Student: How does a binder grip a site that mixes greasy side chains and charged ones across strands, helices and loops? It has to cover the former without leaving the latter short of partners. My target is the protein NrdI from Bartonella henselae, and my binder is a nanobody, numbered sequentially rather than by an antibody scheme.

Target: MGLIVYYSSATGNTEYFVSQLDQRLFKIDKKKPSMLVDEPYVLVVPTYADGEGKMAVPKAVIRFLNEDENRKLIRGVIGGGNRNFGRYYSLASKIIAEKCFVPCLYRFELRGTEEDIICVKKGLERFWKQLV

Starting nanobody: EVQLVESGGGVVQPGRSLRLSCAASGFTISDYSMHWVRQAPGKGLEWIGNIWMEGDTDYNPSLKSLVTISRDDSTNTLYLQMNSLRAEDTAIYYCARAGGGSPYLIILAGGGVSWGKGTLVTVSS

Structure prediction before any mutation:
């Protein structure tokens, strides 16, 4: 069992997805600027797209990762998206993976499918063991 | 039926470059997330990276500066370019096919993945 840190917009797609993973959850609240974690985690983040890829990473996620205590504990990222955005489908997770030097572990559409949930649950069990 | 055949392995000297190929048949590689994975002697599987259906790539951060994944859709072939090879890069290298939204974690889960038989790379003087 491990920690999932996540951000979910008003659509609730990301929250719906992570609530089914049987992991411990920590929600990034855009109204709370000084949120800290104290253990390794996987970040689940939606992508926002403006047609040019600008502001792909939610601002609350950027603030969370600018805290050194949080930045040092990220171990991977899972991206949510919408394939209607084409090349920007999961850009937020790619940006975060590159800047934080962690793998992009999975990408799902909207709120995810049952297959997505099964795969991510099984994969995370193995992933947490590899971090030891 | 689905087949993945890796080639290009062999004995290479440290510091050299090597390009591995994975010939795919029975499916179109651009319809899937395609992966490279390796297993050093006596070790577990290590994910190298993937190329998504859209053509963008993700890599294991520890290997990112040393490897490049590409594909040629006209020949249905996946490639792994490895540079500045070291003794610790000695491993069996596998290509793998995963579903569209199922990259690294599905490899770890072991389900829904088609594997090649691997090609051995030995980095030795």
């Amino acid at each position: 069992m491990g920690l999932i840190v996540y951000y979910s917009s008003a659509t609730g797609n990301t929250e719906y997805f992570v609530s089914q993973l049987d992991q411990r959850l920590f929600k990034i609240d855009k109204k709370k600027p000084s949120m800290l974690v104290d253990e390794p985690y996987v970040l689940v983040v939606p992508t926002y797209a403006d047609g040019e890829g600008k502001m792909a990473v939610p601002k609350a996620v950027i603030r969370f990762l600018n805290e050194d205590e949080n930045r040092k504990l990220i171990r991977g990222v899972i991206g949510g998206g919408n394939r209607n955005f084409g090349r920007y489908y999961s850009l937020a997770s790619k940006i975060i993976a590159e800047k934080c030097f962690v793998p992009c572990l999975y990408r799902f559409e909207l709120r995810g499918t049952e297959e997505d949930i099964i795969c991510v649950k099984k994969g995370l069990e193995r992933f947490w063991k590899q971090l030891v | 039926e689905v087949q993945l055949v890796e080639s290009g392995g062999g004995v290479v000297q440290p510091g050299r470059s090597l390009r591995l190929s994975c010939a795919a048949s029975g499916f179109t590689i651009s319809d899937y997330s395609m992966h490279w994975v390796r297993q050093a002697p006596g070790k577990g599987l290590e994910w190298i990276g993937n190329i998504w259906m859209e053509g963008d790539t993700d890599y294991n951060p520890s290997l990112k500066s040393l490897v490049t994944i590409s594909r040629d859709d006209s020949t249905n072939t996946l490639y792994l370019q490895m540079n500045s090879l070291r003794a610790e890069d000695t491993a069996i290298y596998y290509c793998a096919r995963a579903g569209g939204g199922s990259p690294y974690l599905i490899i770890l889960a072991g389900g829904g993945v088609s594997w090649g038989k691997g090609t051995l790379v030995t980095v030795s003087s």

Tutor: We can compare mutants, each built on the running best. The structures and effects on binding are all computed, so treat them as plausible guesses rather than measurements.

Student: The start has no reliable pose, so its contacts are unknown. Would p.Gly100Glu + p.Tyr104Trp, both in CDR3, leave binding unaffected?

Tutor: No, predicted binding drops. The mutant, with its added charge and larger ring, also lacks a reliable pose, so no contacts explain the loss.

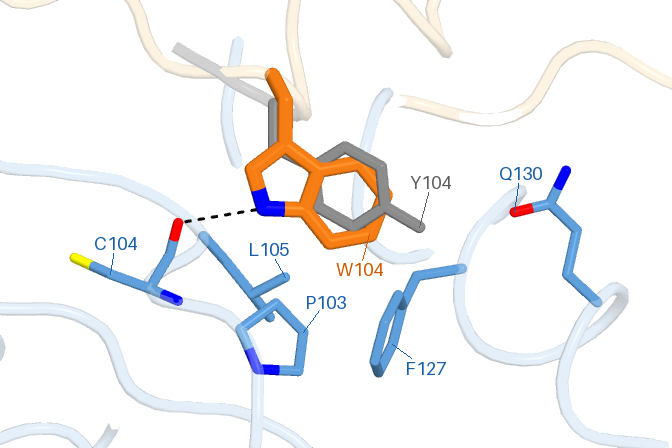
Replacement p.Tyr104Trp near target Leu105, Phe127 and Gln130, with the old side chain gray, the new one orange and target residues blue. The close-ups each come from a single predicted structure, whose polar contacts are dashed; only those that persist from model to model count as bonds in the text.

Student: If the start instead takes p.Thr57Gln + p.Tyr104Leu, in CDR2 and CDR3, does binding suffer?

Tutor: Yes, it is predicted to suffer. The placement remains uncertain, and so does the cause.

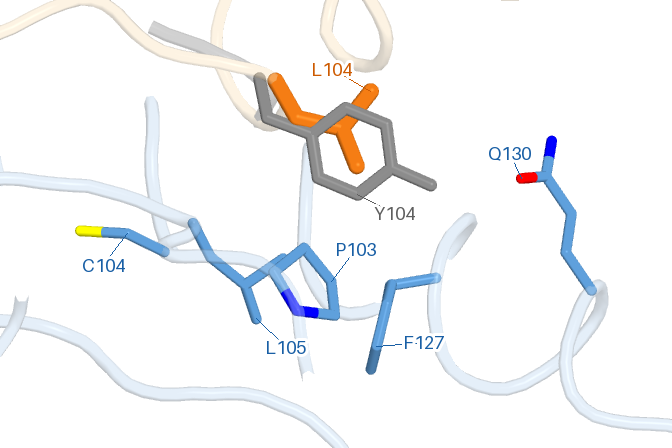
Replacement p.Tyr104Leu near target Leu105, Phe127 and Gln130.

Student: Is the CDR3 mutant p.Gly101Gln + p.Tyr104Leu a better binder than the start?

Tutor: No, it is predicted to be poorer, again without a settled pose. All the mutants so far lose binder Tyr104, which hints that tyrosine is useful there, but none changes it alone.

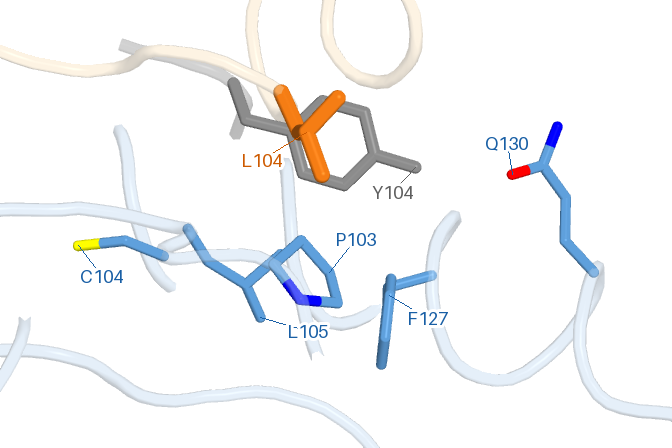
Replacement p.Tyr104Leu with target Pro103, Cys104 and Leu105.

Student: Is it true that p.Asp58Asn + p.Gly100Pro, in CDR2 and CDR3 of the unplaced start, leaves binding unaffected?

Tutor: No, predicted binding rises, and this becomes the running best. A pose emerges in which binder Asn58 rests against target Cys104 and hydrogen-bonds to its backbone. Binder Pro100 makes no consistent contact, though it may stiffen the loop. Either replacement could be responsible.

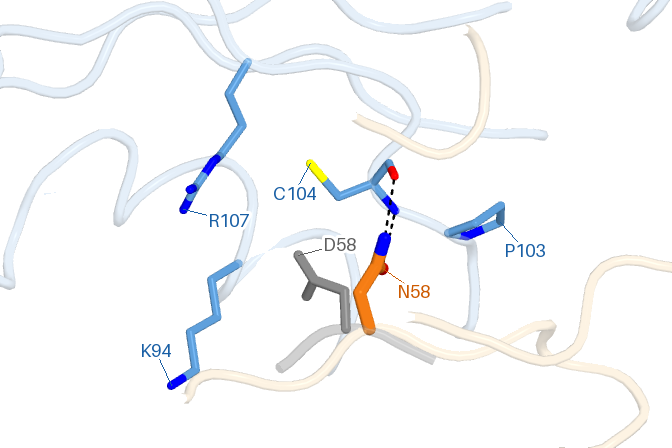
Replacement p.Asp58Asn near target Lys94, Cys104 and Arg107.

Student: Binder Trp52 now lies against target Arg107, and CDR3's Ala109 against target Lys122. Would binding suffer with p.Trp52Glu + p.Ala109Trp?

Tutor: Yes, modelled binding suffers, and the pose becomes uncertain. Perhaps CDR2 misses the broad ring that lay against arginine, or the new tryptophan is too bulky for alanine's place.

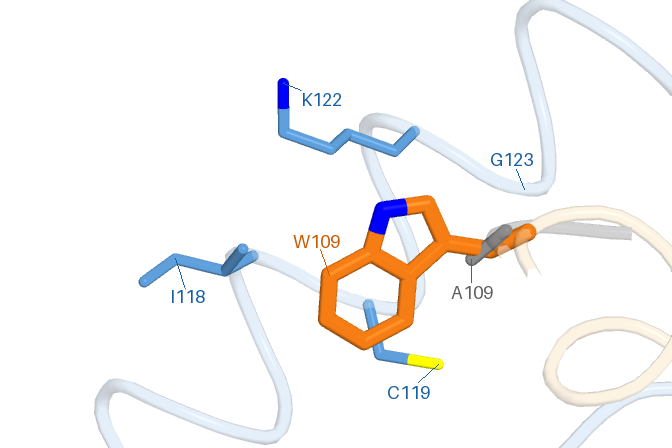
Replacement p.Ala109Trp near target Ile118, Cys119 and Lys122.

Student: What about p.Trp52His + p.Pro103Val? Binder Trp52 meets target Arg107, and CDR3's Pro103 meets target Leu105 and Tyr106. Is this better than the running best?

Tutor: No, it is a poorer binder in the prediction, with no dependable pose. Histidine offers less surface than tryptophan, and branched valine may fit badly, but their effects cannot be separated.

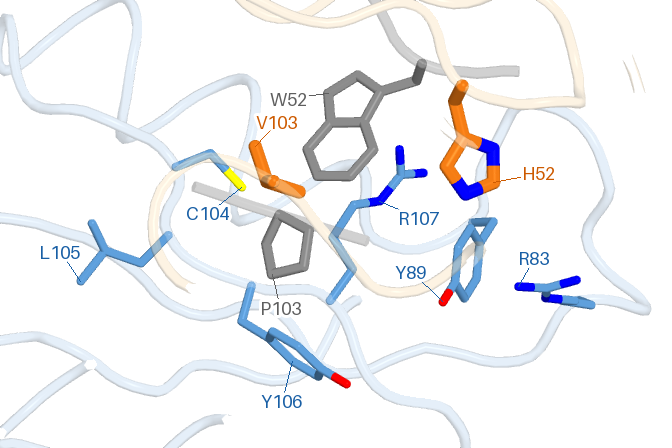
Replacements p.Trp52His + p.Pro103Val near target Leu105, Tyr106 and Arg107.

Student: In CDR2, Glu54 forms a salt bridge with target Arg107, while Tyr59 grazes target Pro103. Would p.Glu54Trp + p.Tyr59Lys leave binding unaffected?

Tutor: No, computed binding drops, and the nanobody cannot be placed with confidence. The lost charge pair, the added bulk or the new lysine might contribute; there are no contacts to decide among them.

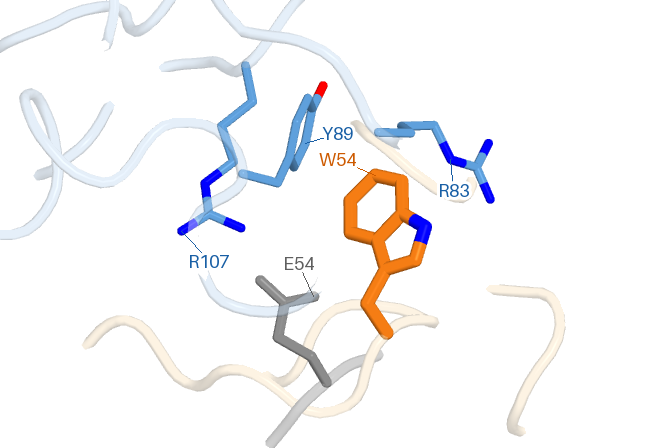
Replacement p.Glu54Trp near target Arg83, Tyr89 and Arg107.

Student: Back in CDR3, Pro103 sits against target Leu105 and Tyr106, and Gly111 has no lasting contact. Would binding suffer with p.Pro103Gly + p.Gly111Ile?

Tutor: No, predicted binding improves greatly, and both replacements carry forward. Binder Gly101, Gly103 and Tyr104 gain backbone-to-backbone hydrogen bonds with target Arg107, Leu105 and Cys104, respectively, although binder Leu105 loses contact with target Tyr106. Binder Ile111 covers Ile118, Cys119 and Lys122 on a target helix.

Proline restricts the backbone and lacks an amide hydrogen, so glycine plausibly frees the loop to pair with the target strand, while isoleucine adds hydrophobic contact. Their shares of the gain are unknown.

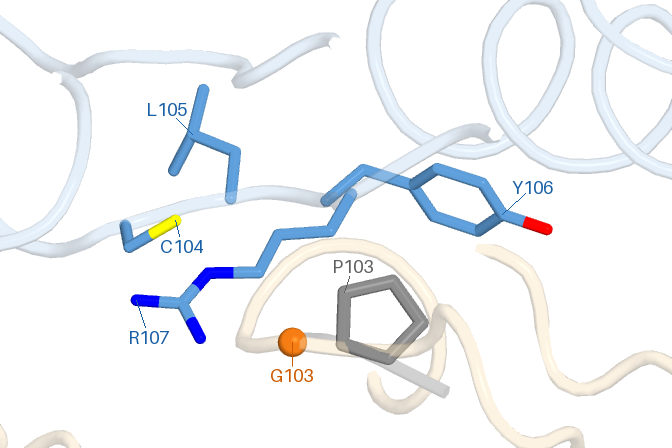
Replacement p.Pro103Gly beside target Cys104, Leu105, Tyr106 and Arg107.

Student: Binder Glu54 now pairs with target Arg83 and touches Tyr89, and CDR3's Ile106 contacts target Cys119. Is p.Glu54Gly + p.Ile106Ala better than the running best?

Tutor: Yes, it is predicted to bind better and becomes the running best. Yet binder Gly54 has no regular partner, and Ala106 only brushes target Cys119. Elsewhere, binder Met53 gains contact with target Arg87 and Tyr88, and binder Pro100 with that same tyrosine. Binder Asp56 loses its salt bridge to target Lys94, and binder Gly103 its backbone bond. Smaller side chains may let the loops settle differently, but the contacts do not clearly explain the gain.

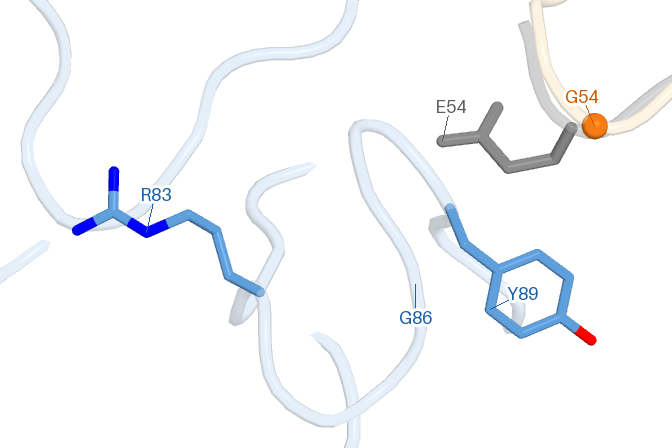
Replacement p.Glu54Gly near target Arg83, Gly86 and Tyr89.

Student: Binder Asn58 still bonds to target Cys104. CDR3's Leu105 nestles among target Ile78, Leu105, Tyr106, Val120, Gly123, Leu124 and Phe127, and pairs with the backbone of target Leu105. Would p.Asn58Asp + p.Leu105Phe leave binding unaffected?

Tutor: Yes, predicted binding is essentially unaffected, so the running best stays. Phenylalanine keeps leucine's contacts, suggesting that this hydrophobic patch accepts either. Binder Asp58 keeps the hydrogen bond and also touches target Pro103, so asparagine seems dispensable in this setting.

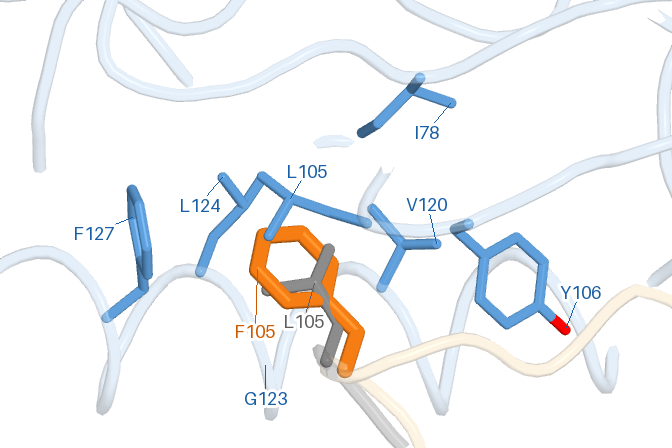
Replacement p.Leu105Phe among target Ile78, Tyr106, Val120, Leu124 and Phe127.

Student: Binder Trp52 now touches target Cys104, Tyr106 and Arg107, and binder Asn58 shares that cysteine. Would binding suffer with p.Trp52Leu + p.Asn58Asp?

Tutor: No, it is expected to hold steady, and neither replacement is kept. Leucine retains only target Arg107, but binder Asp58 and Asp56 gain salt bridges to target Arg107 and Lys94, respectively. These may offset lost packing, which extends to binder Trp47 and Met53.

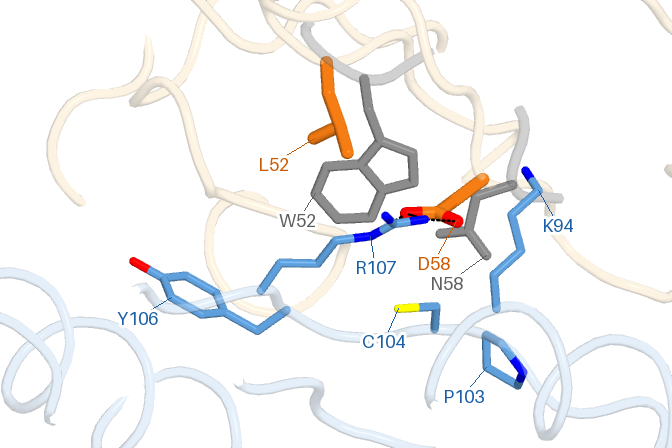
Replacements p.Trp52Leu + p.Asn58Asp near target Lys94, Cys104, Tyr106 and Arg107.

Student: CDR1's Tyr32 has no persistent contact, whereas binder Ile111 covers target Ile118, Cys119 and Lys122. Is p.Tyr32Ala + p.Ile111Val better than the running best?

Tutor: No, they are predicted to be on par, so nothing carries forward. Binder Ala32 likewise has no steady partner, and Val111 reaches only target Lys122. Other contacts shift, with binder Asp56 regaining its bridge to target Lys94. A smaller branched side chain appears adequate against the helix.

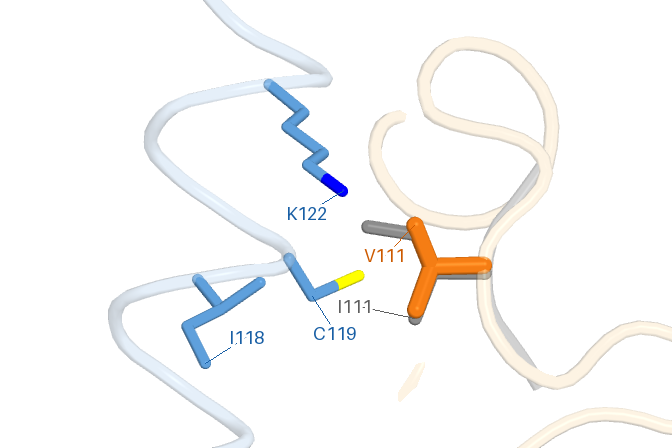
Replacement p.Ile111Val near target Ile118, Cys119 and Lys122.

Student: In CDR3, Gly101 bonds to the backbone of target Arg107, and Ser102 skims target Tyr106. Is it true that p.Gly101Arg + p.Ser102Met leaves binding unaffected?

Tutor: Yes, modelled binding is about the same, and the running best stands. Binder Arg101 keeps the backbone bond, touches target Tyr89, Arg107 and Phe108, and forms a salt bridge with target Asp116. Binder Met102 meets target Tyr106 and Glu115. However, binder Met53 and Pro61 lose contacts. Those losses, or the cost of immobilizing long side chains, may cancel the additions.

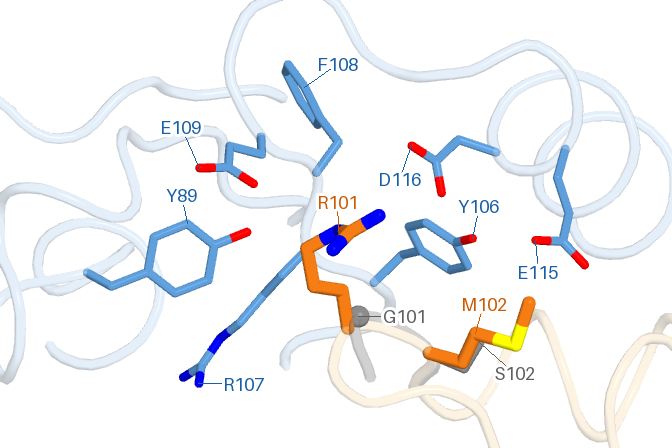
Replacements p.Gly101Arg + p.Ser102Met near target Tyr106, Arg107, Glu115 and Asp116.

Student: Binder Asn58 hydrogen-bonds to target Cys104, and binder Gly103 lightly touches target Cys104, Leu105 and Tyr106. Would binding suffer with p.Asn58Val + p.Gly103Phe?

Tutor: Yes, predicted binding suffers greatly. Valine still touches target Cys104 but loses the hydrogen bond. Phenylalanine lies along target Cys104 through Arg107, while binder Trp52 shifts from target Cys104 and Arg107 to Arg83 and Tyr89. The new ring may crowd the interface, though the missing polar bond could matter too.

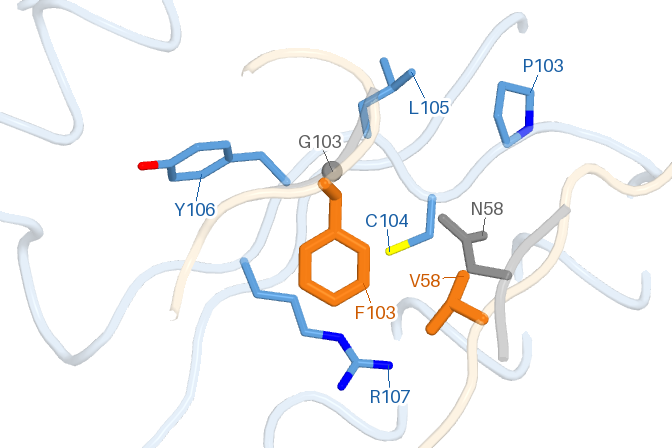
Replacements p.Asn58Val + p.Gly103Phe beside target Cys104, Leu105, Tyr106 and Arg107.

Student: Which design comes out best overall?

Tutor: The one carrying p.Glu54Gly + p.Asp58Asn + p.Gly100Pro + p.Pro103Gly + p.Ile106Ala + p.Gly111Ile. It is predicted to bind far better than the start, with a confidently modelled interface.

Its sequence: EVQLVESGGGVVQPGRSLRLSCAASGFTISDYSMHWVRQAPGKGLEWIGNIWMGGDTNYNPSLKSLVTISRDDSTNTLYLQMNSLRAEDTAIYYCARAGPGSGYLAILAGIGVSWGKGTLVTVSS

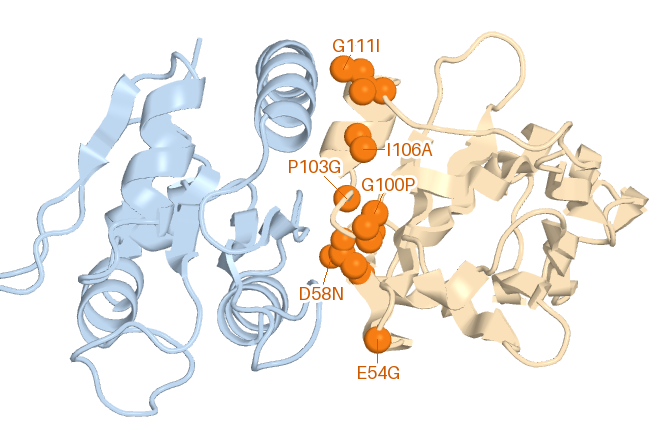
The whole final complex, with the target pale blue, the binder pale orange and side chains that differ from the start as orange spheres.

Student: What does this target want from a binder?

Tutor: The predictions favor a CDR3 that pairs with the target strand and lays hydrophobic side chains against the neighboring helix. Binder Gly101 bonds to the backbone of target Arg107, and binder Tyr104 and Leu105 to that of target Leu105. The tyrosine also meets target Phe127 and Gln130, while binder Leu108 contacts target Arg126 and Phe127. The favored designs have glycine at binder position 103, leucine or phenylalanine at 105, and isoleucine or valine at 111, with small residues at 54, 106 and 109.

In CDR2, they have tryptophan or leucine at 52 and aspartate at 56 facing target Arg107, plus hydrogen-bonding asparagine or aspartate at 58. Framework Trp47 and Pro61 add packing around target Pro103.

The predictions argue against replacing binder Tyr104, putting large rings at 54, 103 or 109, glutamate or histidine at 52, or valine at 58. Each of these warnings is tentative, because every replacement comes paired with another.